Student: Which surface does this antibody Fv cover on its target, bacterial ferrous iron transport protein A? Here are the sequences.

Target: MGGPKTIALSSLSAGQRGVVRELQGGHRFISRLAVLGFTPGAEVLMVRNPGRGPLIVQVRDTRIALGQGEARRIFVSPSADGNRE

Starting design: VH: DVQLQESGPSLVKPSQTLSLTCSVTGDSIRYHFWSWIRKFPGNRLEYMGFVNHSGGTIYNPSLKSRISITRDTSKNQYYLDLNSVTTEDTATYYCANRALSYWGQGTLVTVSA VL: DIVLTQSPATLSVTPGNSVSLSCRASQSIWDLLHWYQQKSHESPRLLIKYTSESMSGIPSRFSGSGSGTDFTLSINSVETEDFGMYFCQQTFQEPYTFGGGTKLEIK

Predicted complex (target, then binder):
Amino acid sequence: MGGPKTIALSSLSAGQRGVVRELQGGHRFISRLAVLGFTPGAEVLMVRNPGRGPLIVQVRDTRIALGQGEARRIFVSPSADGNRE
Amino acid sequence: DVQLQESGPSLVKPSQTLSLTCSVTGDSIRYHFWSWIRKFPGNRLEYMGFVNHSGGTIYNPSLKSRISITRDTSKNQYYLDLNSVTTEDTATYYCANRALSYWGQGTLVTVSA
Amino acid sequence: DIVLTQSPATLSVTPGNSVSLSCRASQSIWDLLHWYQQKSHESPRLLIKYTSESMSGIPSRFSGSGSGTDFTLSINSVETEDFGMYFCQQTFQEPYTFGGGTKLEIK
């Protein structure tokens, strides 16, 4: 079995779930998003993604607005129903 | 069942550090994010910042050089330290979860000579 | 910082009448707008999250609506226990900010 397939968080459509695998960017960017709850193993739900402008993702128990640029630098494994790691 | 309670001095002198404790019962603080909010005379609310489940913090930039939010998971408490206070820091201080769905009772802190 | 402007500052109402409280944001905050009630000698209570999602145990006479920059808290048939302060809050962009509040008082 190969390693987990990852995609950018910005590629999730509303209702899709994923698990954070890594963040790419400068120290300030990574630090800020990690404090908000975007750390490896964190479960996310795409709440709203219009394709341009801000998107809204739920991490832990809170909805967070992100820019598309920010979300492109957060890499997730898409989740199947009932199978989250 | 989650309950929060603020404790600390009600009177602090200018230039000193305001230090408050939030005691949490009903759940472990290690699993959640925890905030401090204050309400000034005249009903203005200010979100001060939060500490996450791993000790990371985000602070209101207006307070960044003066504020510290820390936690002690063994005591199930988290803390506010606000340095170099002035009379303008007189407010009711609240602890709360990040979603602001659970609040402490609030504690009035007066900064006066 | 995102400024939330609440109006009116004070709203006097006879119990039984319905009211609407306004919150306007200085820029779009999508639906990341929340409403709190604070009665005398109490802590704030979260009523409505994300514009229109009522918290468990909140009476159905409270409802929220709006999007973007214009938001409304509606209270149908105000009851005497509803008097107090109402605040809106945005969580779209840090620092999170509150509106200046609307005082709901008996006429």

Tutor: It covers a hydrophobic helical patch and neighbouring strands and loops dotted with arginines. All structures and binding outcomes here are computed, not measured. Numbering runs sequentially along each chain. Binder residues carry VH or VL, and the rest are the target's. The baseline is the best design so far.

Student: VL L32 rests against I56 and A65. Does VL L32Y strengthen binding?

Tutor: No, predicted binding is far weaker. The mutant has no reliable docking position, perhaps because tyrosine is too bulky for this spot.

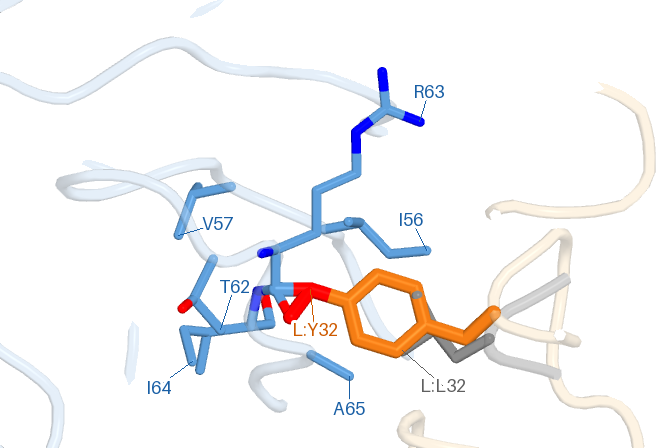
VL L32Y near I56, R63 and A65, with the old side chain gray, the new one orange and target residues blue. Throughout, dashed lines are the polar contacts of just the one model drawn; the text follows the consensus of the predictions, so the two can differ.

Student: Take VH Y31L, VH F33P, VL L32V and VL Y50N together. VH Y31 grazes R60, VH F33 lies against L36 and R60, VL L32 meets I56 and A65, and VL Y50 hydrogen-bonds to R63's backbone. Should this bind worse?

Tutor: Yes, far worse in the prediction, with no convincing placement. Several contacts change at once, so no single substitution can be blamed.

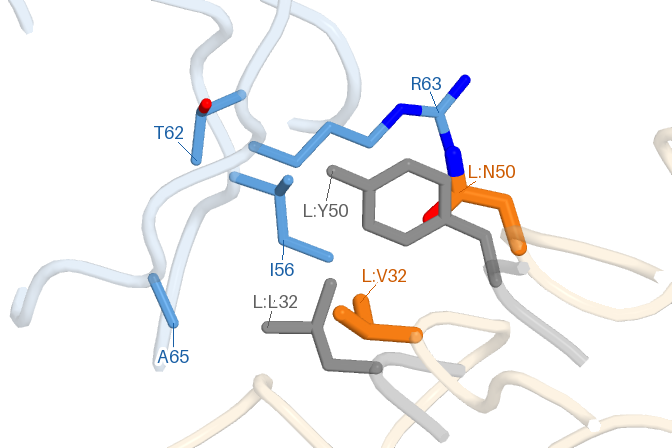
VL L32V and VL Y50N near I56, T62, R63 and A65.

Student: VH S54 makes no lasting contact. Does VH S54R retain less affinity?

Tutor: No, it is predicted to hold more, and becomes the baseline. The arginine just brushes T39. Its reach may help, though so light a contact explains little.

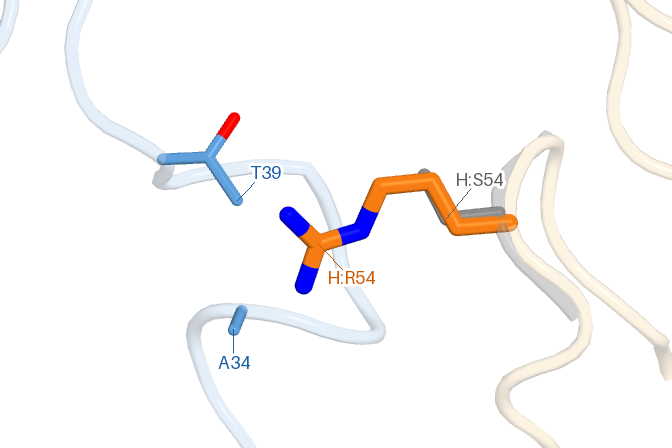
VH S54R beside A34 and T39.

Student: Imagine VH F33Y, VH F50P, VL L32S and VL Y50S combined. The old residues touch L36 and R60, V35 and L36, I56, and R63, respectively. How would affinity compare?

Tutor: Predicted affinity is much lower, and the docking is uncertain. Stripping hydrophobic surface from both chains is a plausible cause.

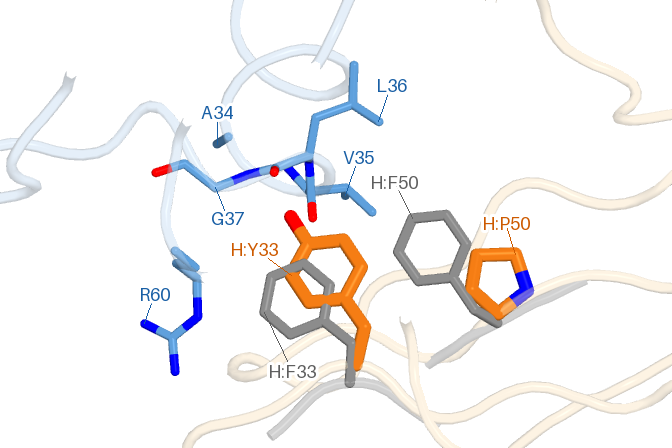
VH F33Y and VH F50P, overlaid on the earlier pose, near V35, L36 and R60.

Student: VH R54 only skims T39. Is VH R54F tighter, looser or the same?

Tutor: The same, as modelled, so arginine stays. Phenylalanine settles against A34 and T39, suggesting that reach matters more here than positive charge.

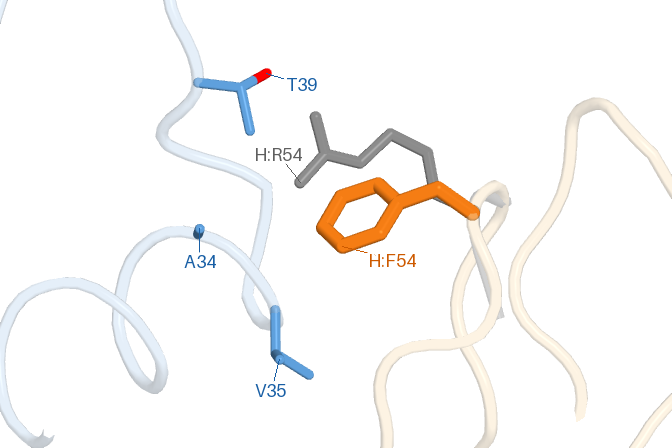
VH R54F near A34, V35 and T39.

Student: VH H53 leans on R60. Does VH H53D strengthen binding?

Tutor: Yes, predicted binding strengthens, and this becomes the baseline. Aspartate forms a salt bridge with R60, and pairing opposite charges probably offers more than the histidine's packing.

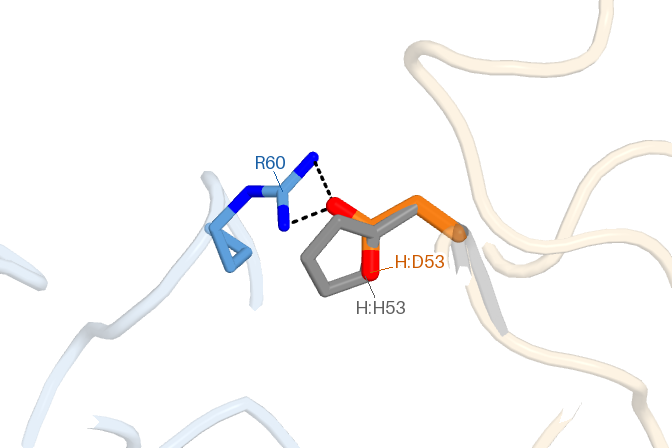
VH H53D beside R60.

Student: VH Y31 now hydrogen-bonds to R60 through its backbone. Should VH Y31D bind worse?

Tutor: No, it is expected to bind about equally, so tyrosine stays. The backbone bond survives, and another acid near R60 apparently adds nothing.

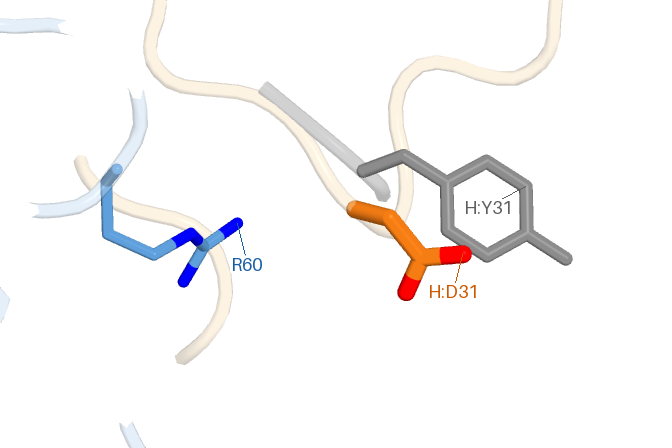
VH Y31D beside R60.

Student: VH I58 covers V35 and L36. Does VH I58E retain less affinity?

Tutor: Yes, far less by prediction. Glutamate hardly reaches V35, VH N52 stops packing against V35, and VL E94 loses its salt bridge with R32. A charge probably sits poorly against this greasy patch.

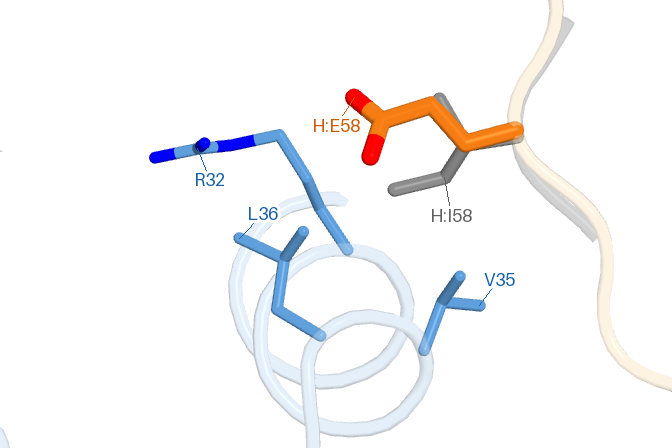
VH I58E near R32, V35 and L36.

Student: VL L32 contacts I56. How would affinity compare with only VL L32I changed?

Tutor: Computed affinity is lower. Isoleucine still meets I56, but VL W30 no longer does. Branching closer to the backbone may disturb the local fit. Together with the tyrosine result, this suggests that shape matters here.

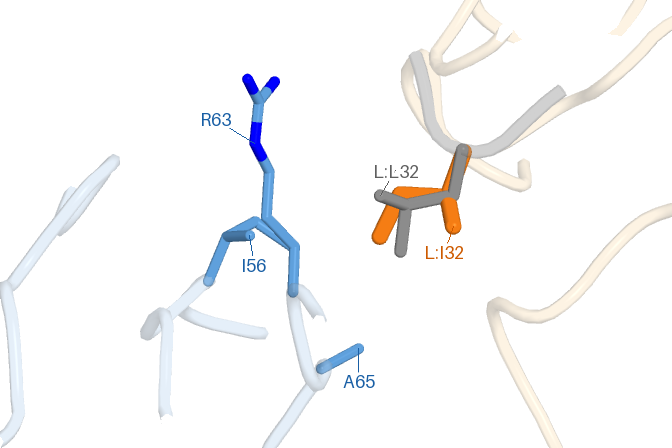
VL L32I near I56, R63 and A65.

Student: Back to VH Y31 and its backbone bond to R60. What is the verdict on VH Y31S?

Tutor: The same predicted binding, and it is not adopted. Serine keeps that bond, which needs no particular side chain.

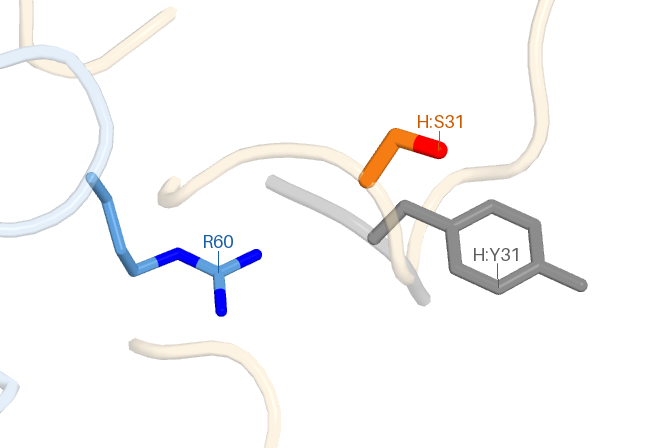
VH Y31S beside R60.

Student: Consider VH H32K, VH G56L, VH I58L and VL W30Y. VH H32 grazes R60, VH G56 grazes V35, VH I58 covers V35 and L36, and VL W30 spans R48, P50, P54 and I56. Do they strengthen binding?

Tutor: Yes, in the prediction, and all four enter the baseline. VH K32 makes no stable contact, VH L56 lies against A34 and V35, VH L58 keeps V35, and VL Y30 keeps R48 and P54. VH N52 gains a hydrogen bond to A34's backbone, while VH F50 loses L36. A better fit along the helix could contribute, but no substitution can claim the gain alone.

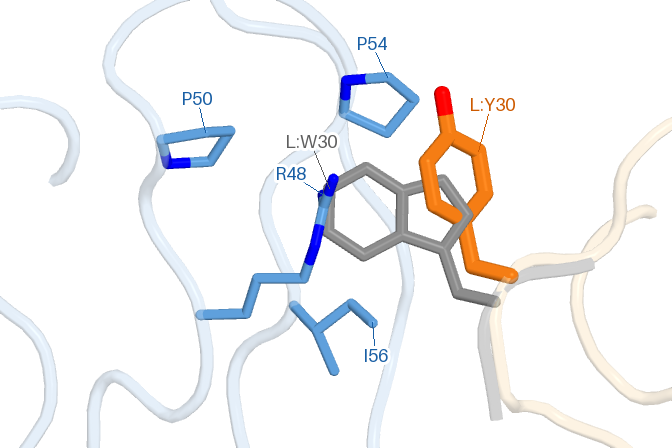
VL W30Y near R48, P50, P54 and I56.

Student: VH R54 now hydrogen-bonds to T39, VH L56 meets A34 and V35, VL T91 has no lasting contact, and VL E94 brushes L36. Should VH R54Q, VH L56G, VL T91V and VL E94R together bind worse?

Tutor: Yes, predicted binding is worse. VH Q54 loses T39, while VH G56, VL V91 and VL R94 only skim V35, R63 and R32, respectively. VH N52 loses its A34 bond, although VH L58 gains L36 and VL L32 gains R63. Losing T39 or placing arginine near R32 might hurt, but the effects are entangled.

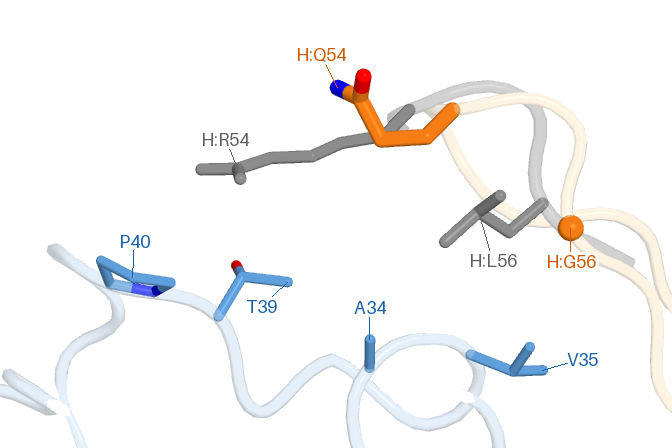
VH L56G and VH R54Q near A34, V35 and T39.

Student: Suppose we combine VH F33I, VH D53R, VH L56I and VL Y50D. VH F33 touches L36, G37 and R60, VH D53 pairs with R60, VH L56 meets A34 and V35, and VL Y50 bonds to R63. Is less affinity retained?

Tutor: Yes, much less is predicted, with no dependable pose. Turning the R60 salt bridge into repulsion is one suspect, and losing two aromatic rings is another.

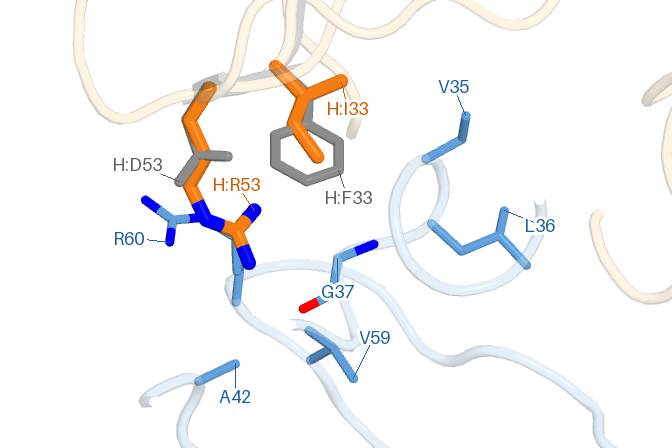
VH F33I and VH D53R, overlaid on the earlier pose, near L36, G37 and R60.

Student: VH L58 sits against V35. Imagine VH L58F: how would affinity compare?

Tutor: Modelled affinity is comparable, so leucine stays. The ring scarcely touches V35, so its bulk seems tolerated but unhelpful.

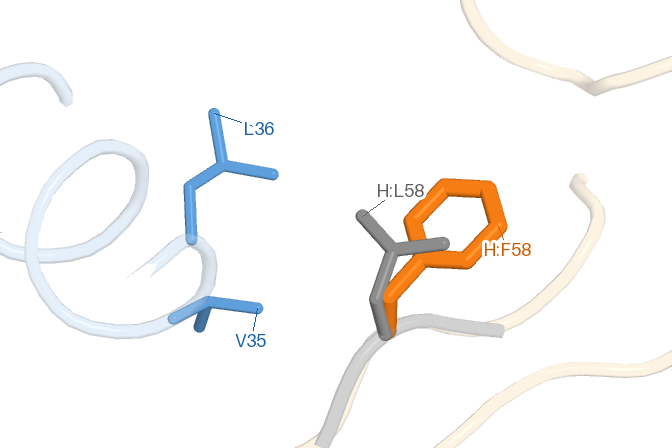
VH L58F near V35 and L36.

Student: VH T57 grazes V35. Is VH T57I tighter, looser or the same?

Tutor: The same, by prediction, and threonine stays. Isoleucine also just grazes V35, probably too peripheral for its hydrophobicity to count.

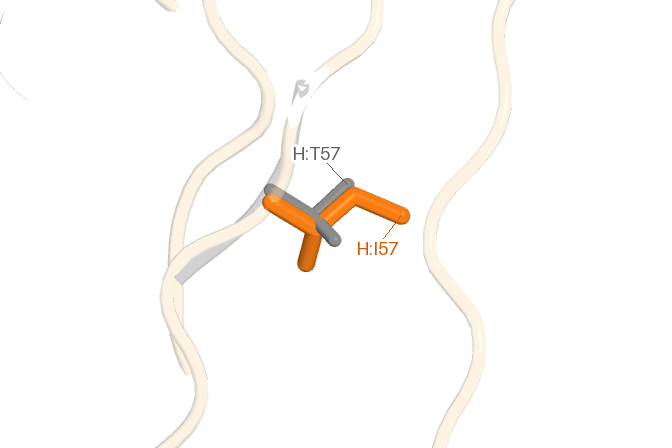
VH T57I, with no target residue close enough to be drawn.

Student: VH Y31 still makes its backbone bond to R60. Does VH Y31S strengthen binding on this newer baseline?

Tutor: No, predicted binding is about unchanged, and tyrosine stays. The bond persists again, suggesting that the side chain contributes little.

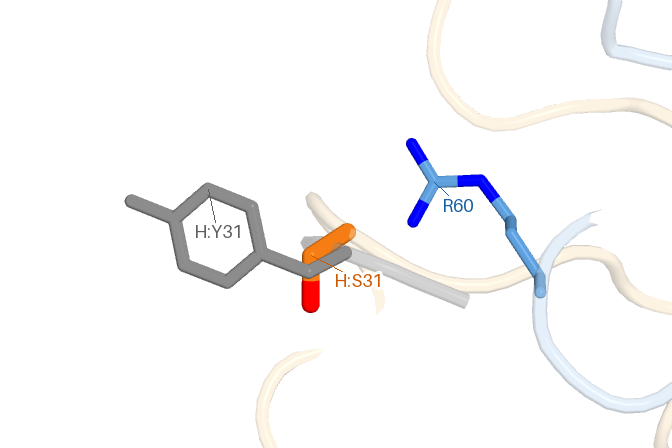
VH Y31S next to R60.

Student: What about VH F33S, VL L32I, VL Y50F and VL E94W? VH F33 touches L36, G37 and R60, VL L32 meets I56, VL Y50 bonds to R63's backbone, and VL E94 brushes L36. Should this bind worse?

Tutor: Yes, far worse as computed. VH S33 makes a backbone hydrogen bond to D61, VL I32 meets P54, I56 and A65, and VL W94 finds no stable partner. VL F50 touches I56 and R63 but lacks the hydroxyl for the old bond. Elsewhere, contacts with D61 and G53 appear, while VH R54 loses T39, VH L58 loses V35 and VL F92 loses A65. The binder seems to shift away from the helix. Only VL L32I has a separate result, also unfavorable.

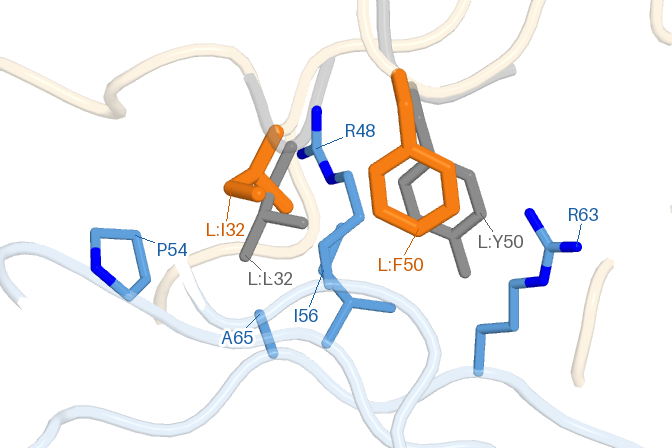
VL L32I and VL Y50F near P54, I56, R63 and A65, with the old binder overlaid on the new pose.

Student: VH L56 lies against A34 and V35. Does VH L56G alone retain less affinity?

Tutor: No, it is predicted to retain about the same, and leucine stays. Glycine hardly touches V35 and VH N52 loses its A34 bond, but VH F50 regains L36, perhaps compensating. So this position alone probably explains neither the gain in the mutant containing VH G56L nor the loss in the one containing VH R54Q.

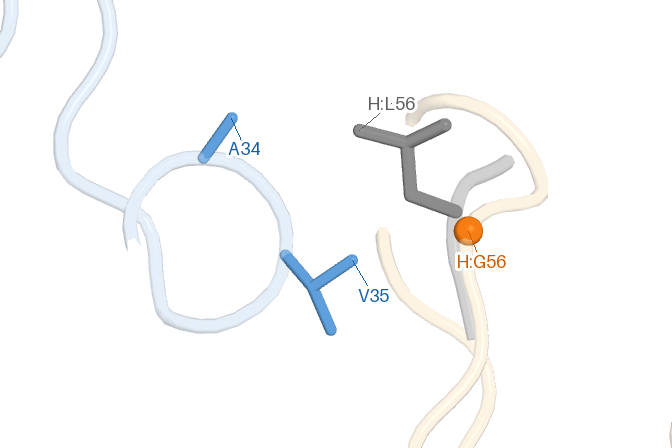
VH L56G beside A34 and V35.

Student: Which design comes out best overall?

Tutor: The one carrying VH H32K, VH H53D, VH S54R, VH G56L, VH I58L and VL W30Y. It is predicted to bind far better than the start, with a confidently modelled interface.

Final design: VH: DVQLQESGPSLVKPSQTLSLTCSVTGDSIRYKFWSWIRKFPGNRLEYMGFVNDRGLTLYNPSLKSRISITRDTSKNQYYLDLNSVTTEDTATYYCANRALSYWGQGTLVTVSA VL: DIVLTQSPATLSVTPGNSVSLSCRASQSIYDLLHWYQQKSHESPRLLIKYTSESMSGIPSRFSGSGSGTDFTLSINSVETEDFGMYFCQQTFQEPYTFGGGTKLEIK

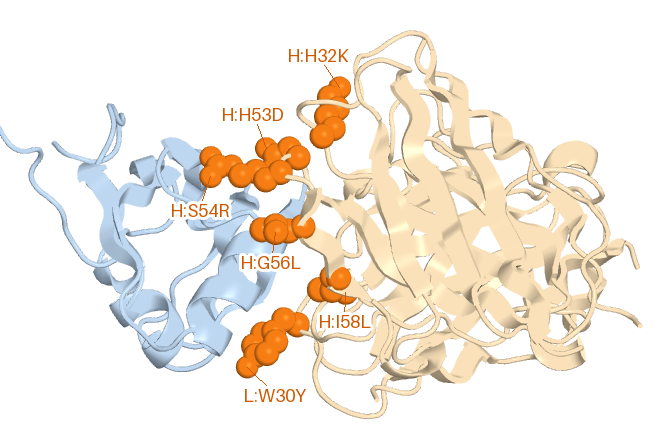
The whole final complex, with the target pale blue, the binder pale orange and side chains that differ from the start as orange spheres.

Student: What does this target want from a binder?

Tutor: The predictions favor an acid at VH 53 facing R60, a large side chain at VH 54 reaching T39, a hydrophobic one at VH 58 against V35, and leucine at VL 32 against I56.

They also support keeping VH F33 and VH F50 on the helical patch and VL Y50 at R63, though these change only in combinations. VH N52 bonds to the helix backbone, VH R98 touches T62, VL E53 pairs with R63, and VL Y30 and VL F92 cover P54, but their individual worth is untested. VH 31, VH 56 and VH 57 tolerate the single substitutions tried.

The predictions argue against glutamate at VH 58, tyrosine or isoleucine at VL 32, and replacing several central contacts at once.